# A nanobody against cytochrome c oxidase assembly factor 6

The target was cytochrome c oxidase assembly factor 6 from a Debaryomycetaceae yeast, possibly just one domain of it.

Target sequence: MGLFSGLTEVTVAPDKAQRVKCWDKRDRFFQCLDEHYIDNSLDKKELAKVNDKCGEIKKEFEEDCAASWVKYFQEKRFNDLVRQRYIAKLESEGAQPLPFKIEGVKK

Starting nanobody: QVKLEESGGGLVQAGGSLRLSCAASGSTFTLDTVGWFRQAPGKEREFVADISLKDGFPYYADSVKGRFTIYRDNYKNTVYLQMNSLKPEDTAVYYCNALAEREYEEYWGQGTQVTVSS

Predicted starting complex, target first:
Amino acid sequence: MGLFSGLTEVTVAPDKAQRVKCWDKRDRFFQCLDEHYIDNSLDKKELAKVNDKCGEIKKEFEEDCAASWVKYFQEKRFNDLVRQRYIAKLESEGAQPLPFKIEGVKK
Amino acid sequence: QVKLEESGGGLVQAGGSLRLSCAASGSTFTLDTVGWFRQAPGKEREFVADISLKDGFPYYADSVKGRFTIYRDNYKNTVYLQMNSLKPEDTAVYYCNALAEREYEEYWGQGTQVTVSS
């Protein structure tokens, strides 16, 4: 509290406590999605499975987070999964470093 | 304890460009992402773009993809948002945002006004 003397107060207590709840519920929801092999929790084709397998924790996540964060975190999770799998695919197909050098090309 | 300071906002004609800067100071090694949200009068704050400080990978809202580029200067603790092909609907206060996941911290700058005139 004393660290913010003379500045617009940066609130600590209610906002952080709510953020802890939101992010913990996000992580529990994402763990449930992982355990049931659900990649895109916002895909219409997956909604029945999401609600059936993870509906309780999804409800808690949606209740404890602002709607904009609920959307953002789910979109980001799917984007990160797609990116991680693409990178893993490239590594499995070209796992070896290129064993040659090209004269005149510097790193 | 991170402070974010935005700069680079202003008035620009439609089709023009601006570059926003977000300078981070304090315990910046705790940050996982830095990015931008925006808010027009009477509207909800919306995500624009962010970048992972771990691997530099960007993520964009659909409304700005292909027009905006987010990138980082590793030596200055600064993240940039290059905004090209600006439209009147891009008019908003742009807020820098940073997340520190392990600390459960969410940081915001004070905002910088971007106004796009026709």
């Amino acid at each position: 509290m004393g660290l913010f003397s003379g500045l617009t107060e940066v609130t600590v207590a209610p906002d952080k406590a709510q953020r802890v709840k939101c992010w913990d519920k996000r992580d529990r929801f994402f763990q449930c999605l992982d355990e049931h092999y659900i990649d895109n929790s916002l895909d219409k084709k997956e909604l029945a499975k999401v609600n059936d397998k993870c509906g309780e924790i999804k409800k808690e996540f949606e209740e404890d987070c602002a709607a904009s964060w609920v959307k953002y975190f789910q979109e980001k999770r799917f984007n990160d999964l797609v990116r991680q799998r693409y990178i893993a695919k490239l590594e499995s197909e070209g796992a070896q470093p290129l064993p040659f050098k090209i004269e005149g090309v510097k790193k | 304890q991170v402070k974010l300071e935005e700069s680079g906002g202003g008035l620009v004609q439609a089709g023009g460009s601006l570059r926003l800067s977000c300078a981070a100071s304090g315990s910046t090694f705790t940050l996982d992402t830095v990015g931008w949200f925006r808010q027009a009068p009477g509207k909800e704050r919306e995500f624009v773009a962010d970048i992972s400080l771990k691997d530099g990978f960007p993520y964009y809202a659909d409304s700005v993809k292909g027009r905006f580029t987010i990138y980082r200067d590793n030596y200055k603790n600064t993240v940039y948002l290059q905004m090209n092909s600006l439209k009147p609907e891009d008019t908003a206060v742009y807020y820098c945002n940073a997340l520190a996941e392990r600390e459960y911290e969410e940081y915001w700058g004070q905002g910088t006004q971007v106004t796009v005139s026709s």

The nanobody sat against a helical surface. Its acidic CDR3 met the target's Lys16, Arg19 and Arg26 and lay over Trp23. Its framework covered the target's Trp69 and Tyr72, while CDR2 reached Lys76 and Arg83. Numbering is sequential along each chain and follows no antibody scheme.

All structures and effects on binding were computed, and none was measured. Each step made replacements in the incumbent, the best design so far. Replaced residues are always the nanobody's, and the partners they touch are the target's.

## 1. Asp55 and Glu101

This step put leucine in place of Asp55, a CDR2 residue salt-bridged to Arg83, and serine in place of Glu101, which lay against Trp23 and paired with Arg26 from CDR3. Relative to the starting design, the variant was predicted to bind far worse. Leu55 only grazed Gln84, and Ser101 only grazed Trp23. Losing both charge pairs probably explained the drop, though their shares could not be separated.

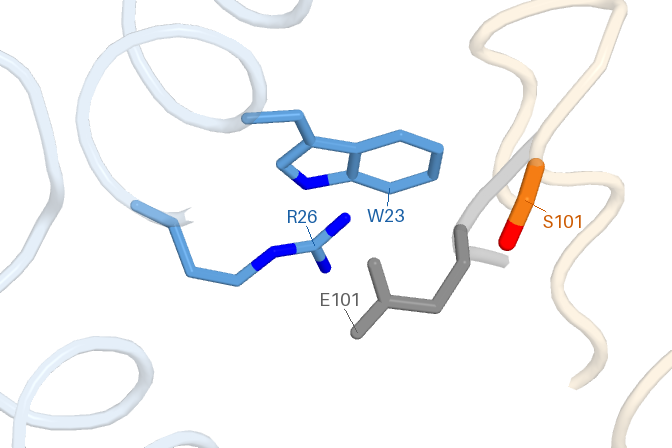
Serine in place of Glu101 beside Trp23 and Arg26, with the old side chain gray, the new one orange and target residues blue. Throughout, dashed lines are the polar contacts of just the one model drawn; only those that persist from model to model count as bonds in the text.

## 2. Thr33, Asp55, Tyr104 and Glu105

Aspartate went in place of Thr33, a CDR1 residue brushing Lys76, and glutamate in place of Asp55, the partner of Arg83. Tryptophan went in place of Tyr104, which touched Arg19, Val20, Trp23 and Asp24, and arginine in place of Glu105, which paired with Lys16 and Arg19. Computationally, this binder compared very unfavorably with the incumbent. It found no reliable docking position. Arginine facing a positive patch was a plausible culprit, but nothing isolated it.

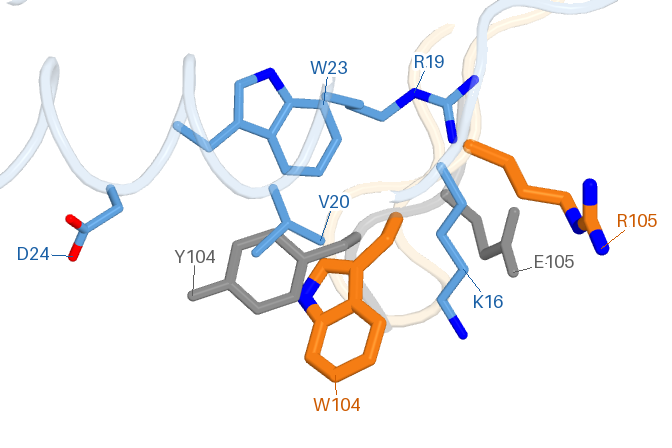
Tryptophan in place of Tyr104 and arginine in place of Glu105, with the target's Lys16, Arg19, Val20, Trp23 and Asp24.

## 3. Phe57

Asparagine went in place of Phe57, whose ring rested against Arg83 in CDR2. With this replacement, predicted binding improved, and the variant became the incumbent. Asn57 still lay against Arg83 and now hydrogen-bonded to it, while a shift brought the nanobody's Tyr59 onto Glu75. An amide can accept a hydrogen bond from arginine, which likely made it the better partner.

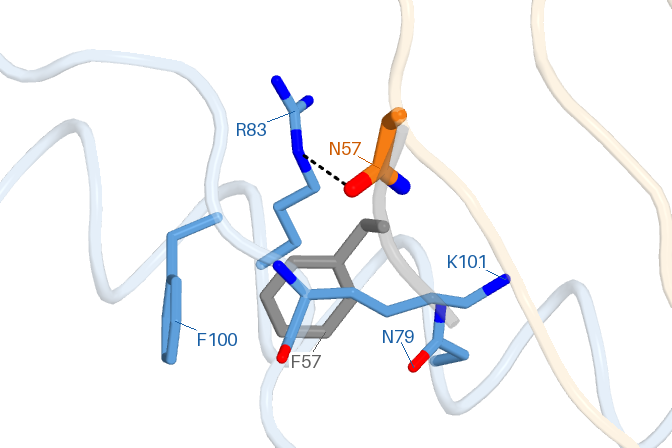
Asparagine in place of Phe57, with the target's Asn79, Arg83, Phe100 and Lys101.

## 4. Tyr104

Valine went in place of Tyr104, which covered Val20 and Trp23, hydrogen-bonded to Asp24 and made a backbone hydrogen bond with Arg19. The modelling left affinity far lower than before. Val104 touched Arg19, Val20 and Trp23 without either hydrogen bond, and the shifted nanobody lost its Asp55 bridge to Arg83. In this background, the smaller side chain seemed to unsettle the wider interface.

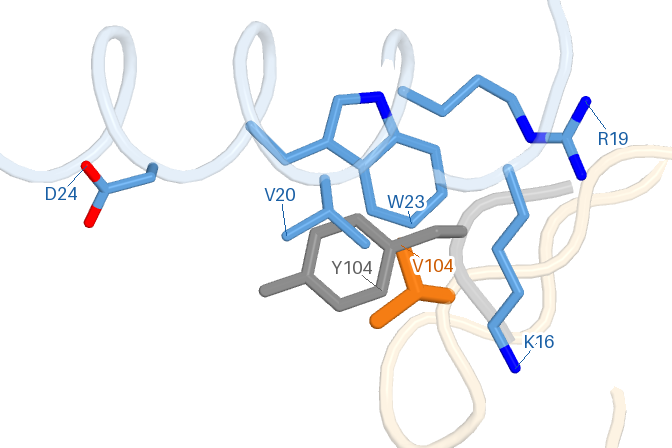
Valine in place of Tyr104, with the target's Lys16, Arg19, Val20, Trp23 and Asp24.

## 5. Leu99 and Glu106

Two CDR3 replacements put phenylalanine in place of Leu99, which touched Trp23 and Trp69, and aspartate in place of Glu106, which touched Trp69 and paired with Arg19. In this variant, the predicted interaction weakened. Phe99 lay against Tyr72 and Phe73 instead of the tryptophans, while Asp106 kept Arg19 but left Trp69. The ring may have been too bulky for leucine's niche, though it was not tested alone.

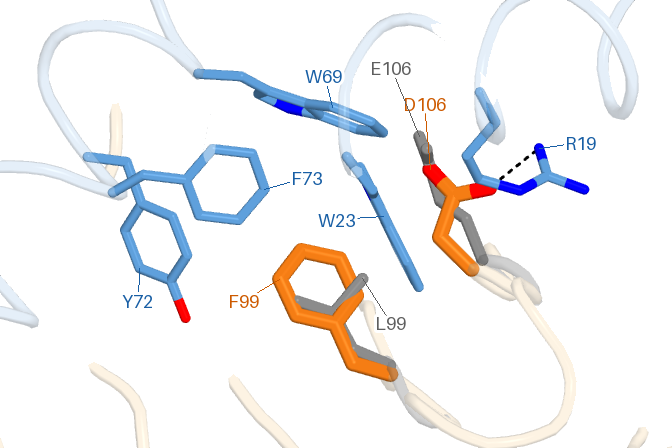
Phenylalanine in place of Leu99 and aspartate in place of Glu106, with the target's Arg19, Trp23, Trp69, Tyr72 and Phe73 and the old binder overlaid on the new pose.

## 6. Tyr107

Phenylalanine went in place of Tyr107, which leaned on Thr11 from the end of CDR3. Relative to the incumbent, it was expected to bind worse. Phe107 scarcely reached Thr11, although the nanobody's Glu106 picked up Ala13. The hydroxyl may have helped seat this edge, but no lost hydrogen bond accounted for the result.

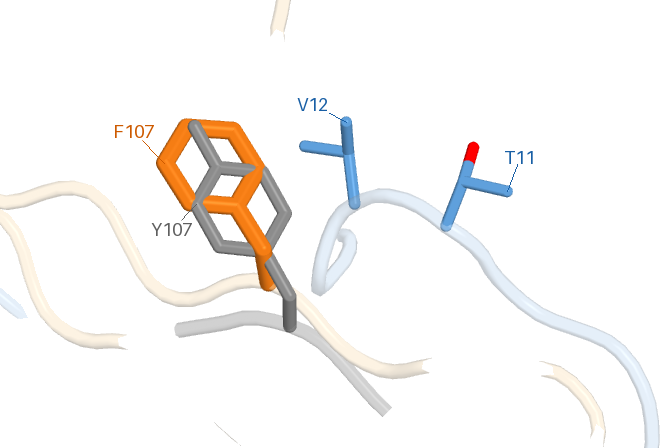
Phenylalanine in place of Tyr107, near the target's Thr11 and Val12.

## 7. Leu99

This step put aspartate in place of Leu99, the side chain touching both Trp23 and Trp69. The computed binding was much less favorable than the incumbent's, and the complex could not be placed with confidence. A carboxylate among aromatic rings would presumably shed its water without gaining a compensating charge.

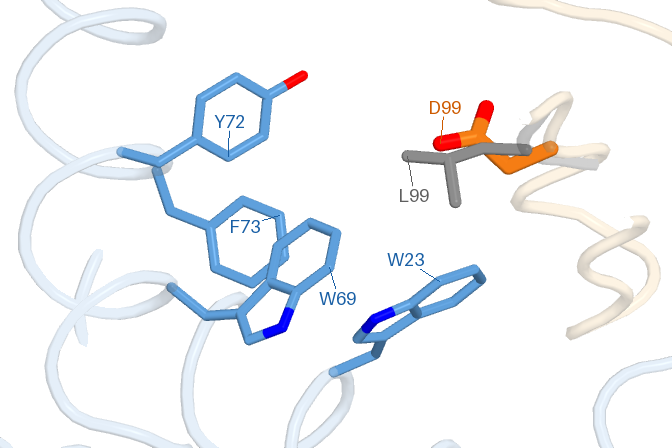
Aspartate in place of Leu99, with the target's Trp23, Trp69, Tyr72 and Phe73.

## 8. Pro58, Ala100, Glu103 and Tyr107

Arginine went in place of Pro58, which had no lasting target contact, and methionine in place of Ala100, which skimmed Trp23. Tyrosine went in place of Glu103, linked to Lys16 by a backbone hydrogen bond, and asparagine in place of Tyr107, beside Thr11. With these introduced, predicted binding declined steeply. No dependable arrangement emerged, so contacts could not explain the loss.

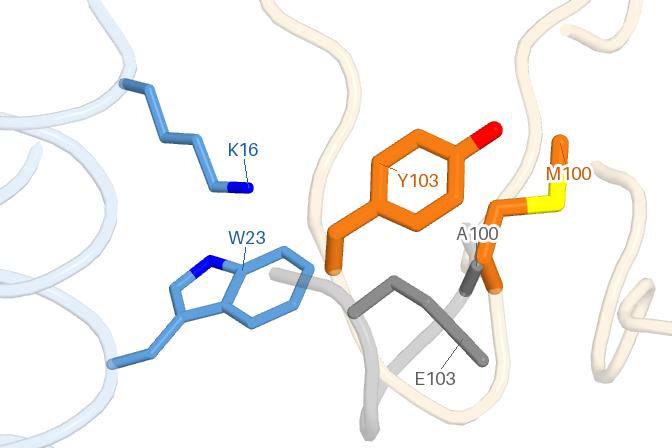
Tyrosine in place of Glu103 and methionine in place of Ala100, laid onto the earlier pose beside the target's Lys16 and Trp23.

## 9. Asp55

Alanine went in place of Asp55, the salt-bridge partner of Arg83. The model suggested lower affinity than before. Ala55 made no lasting contact. The nanobody shifted, its Asn57 gaining a hydrogen bond to Asp80 while its Glu106 and Trp108 left Trp69. The charge pair apparently helped hold the whole binder in register.

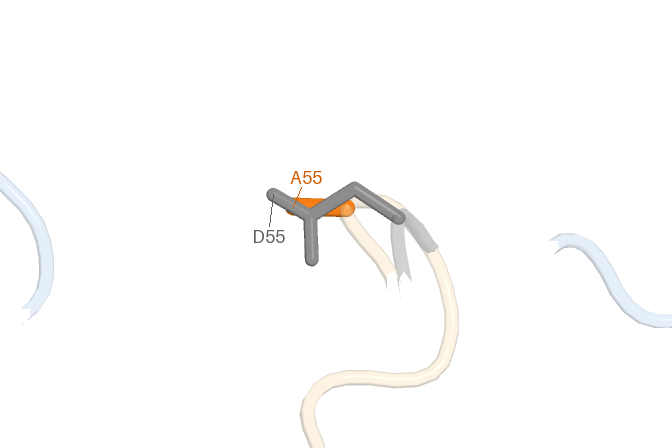
Alanine in place of Asp55, with the old binder overlaid on the new pose and no target residue close enough to draw.

## 10. Thr33 and Asp50

Glutamate went in place of Thr33, which brushed Tyr72 and Lys76, and tyrosine in place of Asp50, a CDR2 residue hydrogen-bonded to Tyr72 and paired with Lys76. The predicted interaction was greatly weakened. Glu33 took over both polar contacts, Tyr50 simply lay against Tyr72, and the nanobody's Tyr104 lost its bond to Asp24. Supplying the same charge from another position seemed insufficient, perhaps because the new ring displaced the binder.

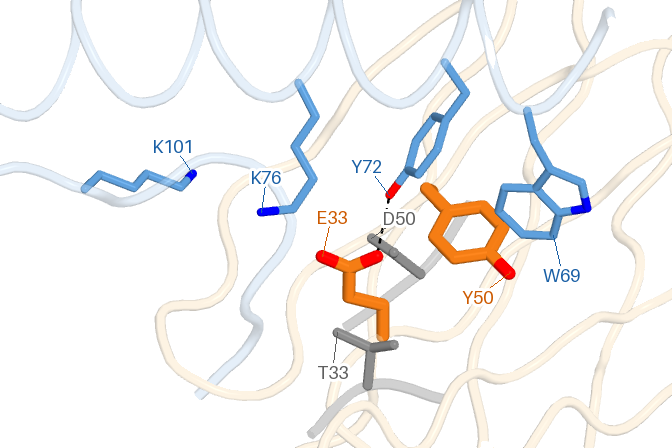
Tyrosine in place of Asp50 and glutamate in place of Thr33, with the target's Trp69, Tyr72, Lys76 and Lys101.

## 11. Glu101

Aspartate went in place of Glu101, which lay along Trp23 and paired with Arg26. Against the incumbent, the prediction was for worse binding. Asp101 kept both interactions in a shifted pose, so the contacts offered no clear explanation. The shorter side chain may have reached Arg26 less comfortably.

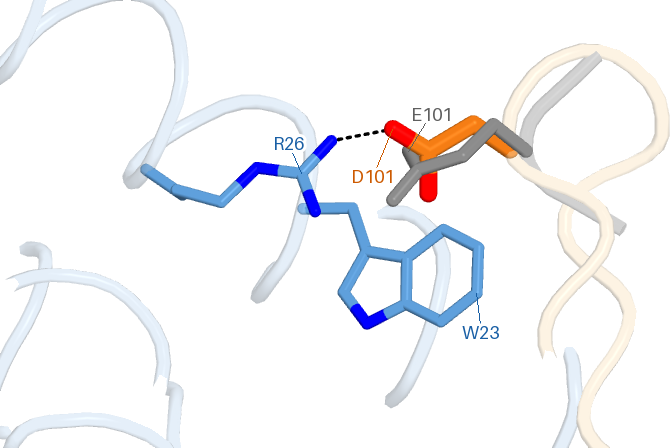
Aspartate in place of Glu101, beside the target's Trp23 and Arg26.

## 12. Asn97 and Glu106

Tyrosine went in place of Asn97, which touched Trp69 from the base of CDR3, and aspartate in place of Glu106, which touched Trp69 and paired with Arg19. Computationally, this binder compared favorably, and it became the incumbent. Tyr97 contacted Trp69 and Tyr72 and hydrogen-bonded to the latter, while Asp106 kept Arg19 but left Trp69. The added ring contacts may have helped, but neither replacement could be credited alone.

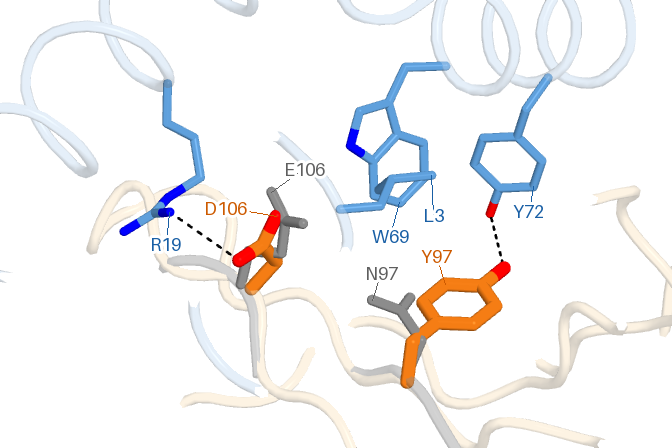
Tyrosine in place of Asn97 and aspartate in place of Glu106, with the target's Leu3, Arg19, Trp69 and Tyr72.

## 13. Asp55, Tyr59, Glu101 and Tyr104

In CDR2, asparagine went in place of Asp55, paired with Arg83, and glutamine in place of Tyr59, which covered Glu75, Lys76 and Asn79. In CDR3, serine went in place of Glu101, paired with Arg26, and arginine in place of Tyr104, which touched Arg19, Val20, Trp23 and Asp24. Predicted binding fell sharply.

Asn55 made only a backbone hydrogen bond with Arg83, Gln59 kept only Asn79, and Ser101 lost Arg26. Arg104 paired with Asp24 and Asp27 but sat close to the like-charged Arg26, and the nanobody's Asp50 lost its bridge to Lys76. The new charge pairs apparently could not repay those losses.

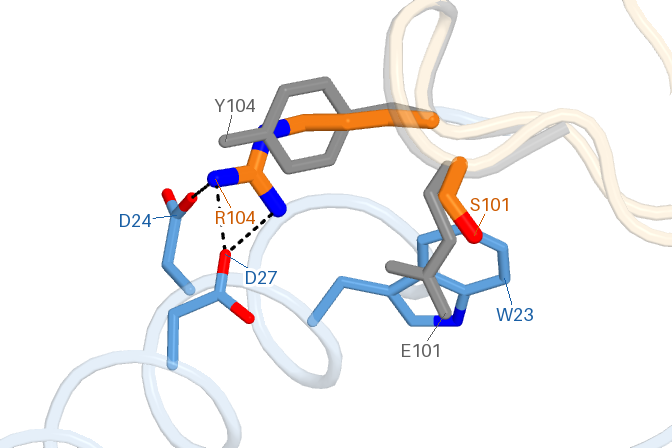
Arginine in place of Tyr104 and serine in place of Glu101, with the target's Trp23, Asp24 and Asp27 and the old binder overlaid on the new pose.

## 14. Tyr97 and Tyr104

Asparagine went in place of Tyr97, which engaged Trp69 and Tyr72, and valine in place of Tyr104, which touched Arg19, Val20, Trp23 and Asp24. The modelled affinity ended far below the incumbent's, with no trustworthy binding geometry. The sequence differed from that of step 4 only by the nanobody's Asp106, which therefore seemed unable to make up for the valine unaided.

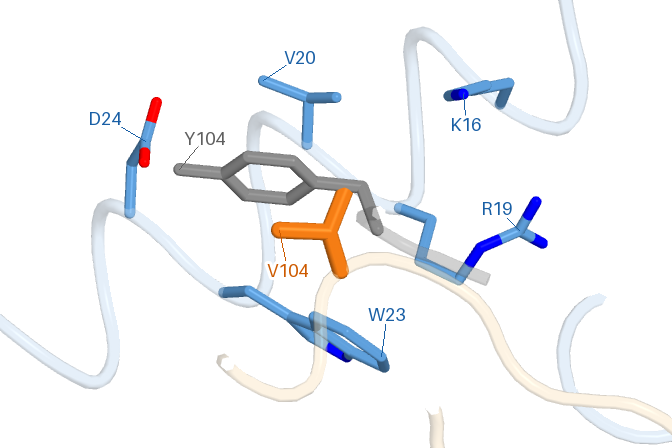
Valine in place of Tyr104, laid onto the earlier pose beside the target's Lys16, Arg19, Val20, Trp23 and Asp24.

## 15. Tyr59

Aspartate went in place of Tyr59, which spanned Glu75, Lys76 and Asn79. The predicted interaction was roughly preserved, and the incumbent stayed. Asp59 kept Asn79 and paired with Arg83, but approached the like-charged Asp80. The new attraction probably offset that repulsion and the lost ring contacts.

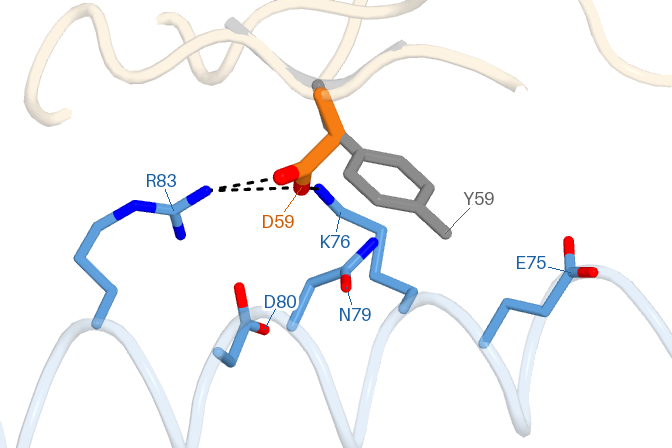
Aspartate in place of Tyr59, with the target's Glu75, Lys76, Asn79, Asp80 and Arg83.

## 16. Asp55, Tyr59, Leu99 and Asp106

Glycine went in place of Asp55, paired with Arg83, and phenylalanine in place of Tyr59, over Glu75, Lys76 and Asn79. Aspartate went in place of Leu99, against both tryptophans, and serine in place of Asp106, paired with Arg19. Relative to the incumbent, the variant was predicted to bind much worse.

Phe59 added Tyr72 to its contacts, but Gly55 lost Arg83, Asp99 lost Trp69, and Ser106 made only a hydrogen bond to Arg19. Given steps 7 and 9, the replacements at 99 and 55 were the likeliest causes.

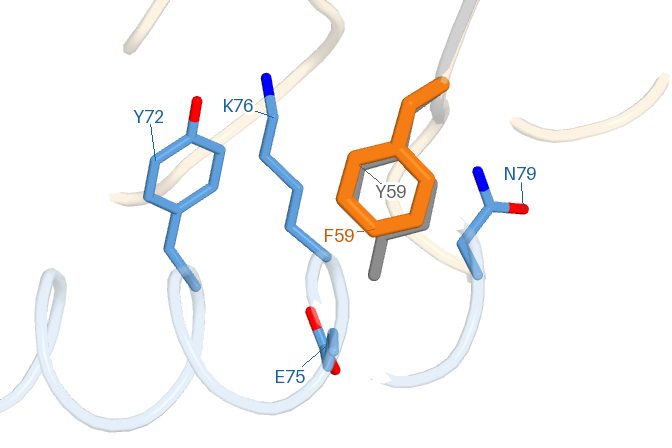
Phenylalanine in place of Tyr59, with the target's Tyr72, Glu75, Lys76 and Asn79 and the old binder overlaid on the new pose.

## 17. Leu99

Alanine went in place of Leu99, which touched Trp23 and Trp69. In the calculation, this binder fared far worse than the incumbent. Ala99 hardly reached Trp23, and the nanobody's Phe37 and Tyr97 both lost their packing against Tyr72. A methyl group was presumably too small to fill the space and steady its neighbors.

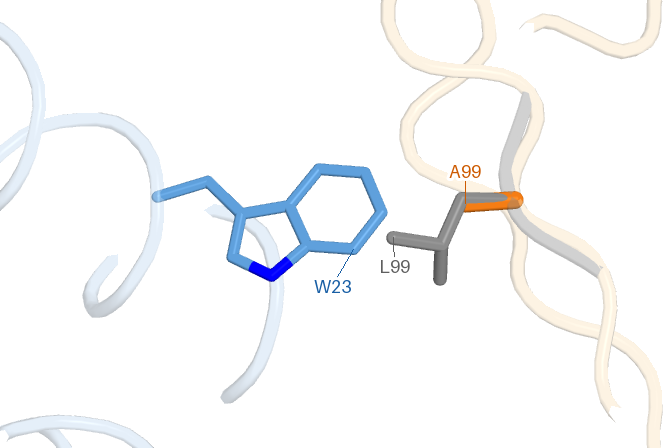
Alanine in place of Leu99, beside the target's Trp23, with the old binder overlaid on the new pose.

## 18. Asp55 and Leu99

Glutamate went in place of Asp55, the partner of Arg83, and valine in place of Leu99, against Trp23 and Trp69. With both introduced, predicted binding declined. Glu55 kept the salt bridge, whereas Val99 reached Trp23 but not Trp69. Valine's shorter reach was the more likely cause, though the longer acid may have contributed.

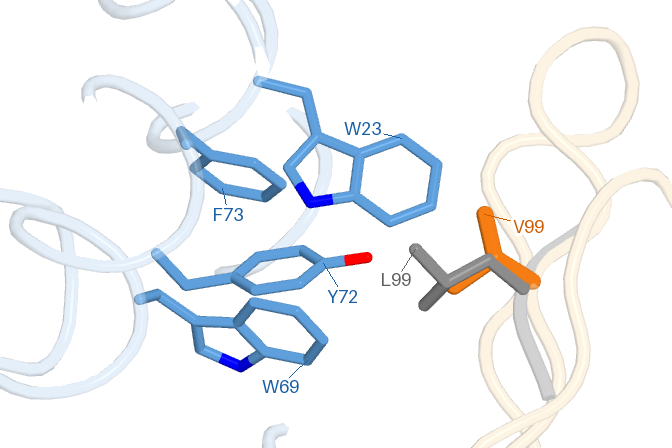
Valine in place of Leu99, with the target's Trp23, Trp69, Tyr72 and Phe73.

## 19. Tyr59, Tyr97, Ala100 and Tyr104

Phenylalanine went in place of Tyr59, over Glu75, Lys76 and Asn79, and asparagine in place of Tyr97, against Trp69 and Tyr72. Serine went in place of Ala100, which skimmed Trp23, and valine in place of Tyr104, which touched Arg19, Val20, Trp23 and Asp24. The model suggested higher affinity than before, and this variant became the incumbent.

Phe59 added Tyr72, Asn97 kept only Trp69, and Ser100 still skimmed Trp23. Val104 gave up Asp24 but retained Val20, Trp23 and the backbone hydrogen bond with Arg19, while the nanobody's Asp106 now touched Trp69. Only Phe59 and Ser100 distinguished this sequence from that of step 14, so one or both apparently let the valine be accommodated.

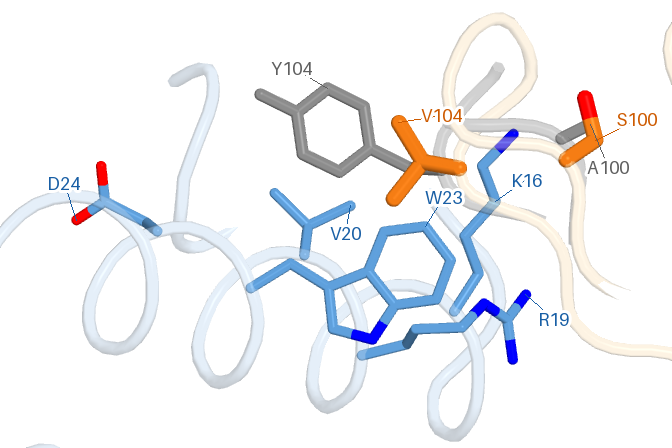
Valine in place of Tyr104 and serine in place of Ala100, with the target's Lys16, Arg19, Val20, Trp23 and Asp24.

## The resulting design

The design from step 19 was the best overall, with a confidently modelled interface and far better predicted binding than the start. It carried Asn57, Phe59, Ser100, Val104 and Asp106, while position 97 had returned to asparagine.

Final nanobody: QVKLEESGGGLVQAGGSLRLSCAASGSTFTLDTVGWFRQAPGKEREFVADISLKDGNPFYADSVKGRFTIYRDNYKNTVYLQMNSLKPEDTAVYYCNALSEREVEDYWGQGTQVTVSS

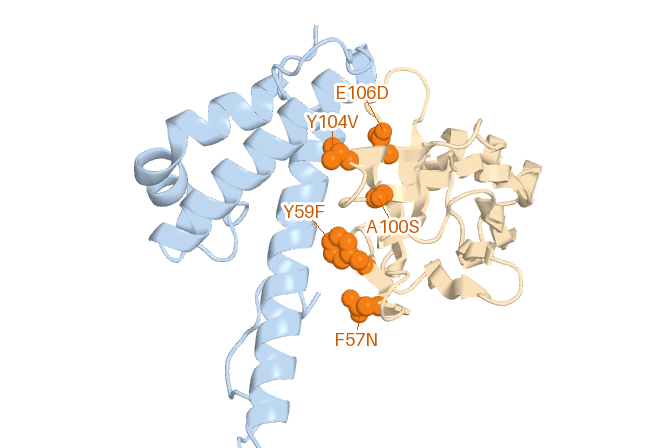
The whole final complex, with the target pale blue, the nanobody pale orange and side chains differing from the start as orange spheres.

## What this target wants

The predictions favored a hydrophobic center flanked by acids. The nanobody's Leu99 spanned the target's Trp23 and Trp69, and every variant with a smaller, larger or charged residue there did worse. Framework Phe37, Phe47 and Trp108, never varied, covered the target's Trp69 and Tyr72.

Around that center, the favored designs paired Asp50 with the target's Lys76, Asp55 with its Arg83, Glu101 with its Arg26, Glu105 with its Lys16 and Arg19, and an acid at 106 with its Arg19. Single replacements supported the charge at 55 and glutamate's length at 101, while evidence for the rest came from combinations. Asparagine was preferred to phenylalanine at 57, and tyrosine to phenylalanine at 107.

Other positions were more flexible. Position 59 accepted a ring or an aspartate, and 97 asparagine or tyrosine, but valine at 104 was favored only alongside Phe59 and Ser100. Above all, the predictions argued against shrinking or charging Leu99 and against removing the acids that face the target's lysines and arginines.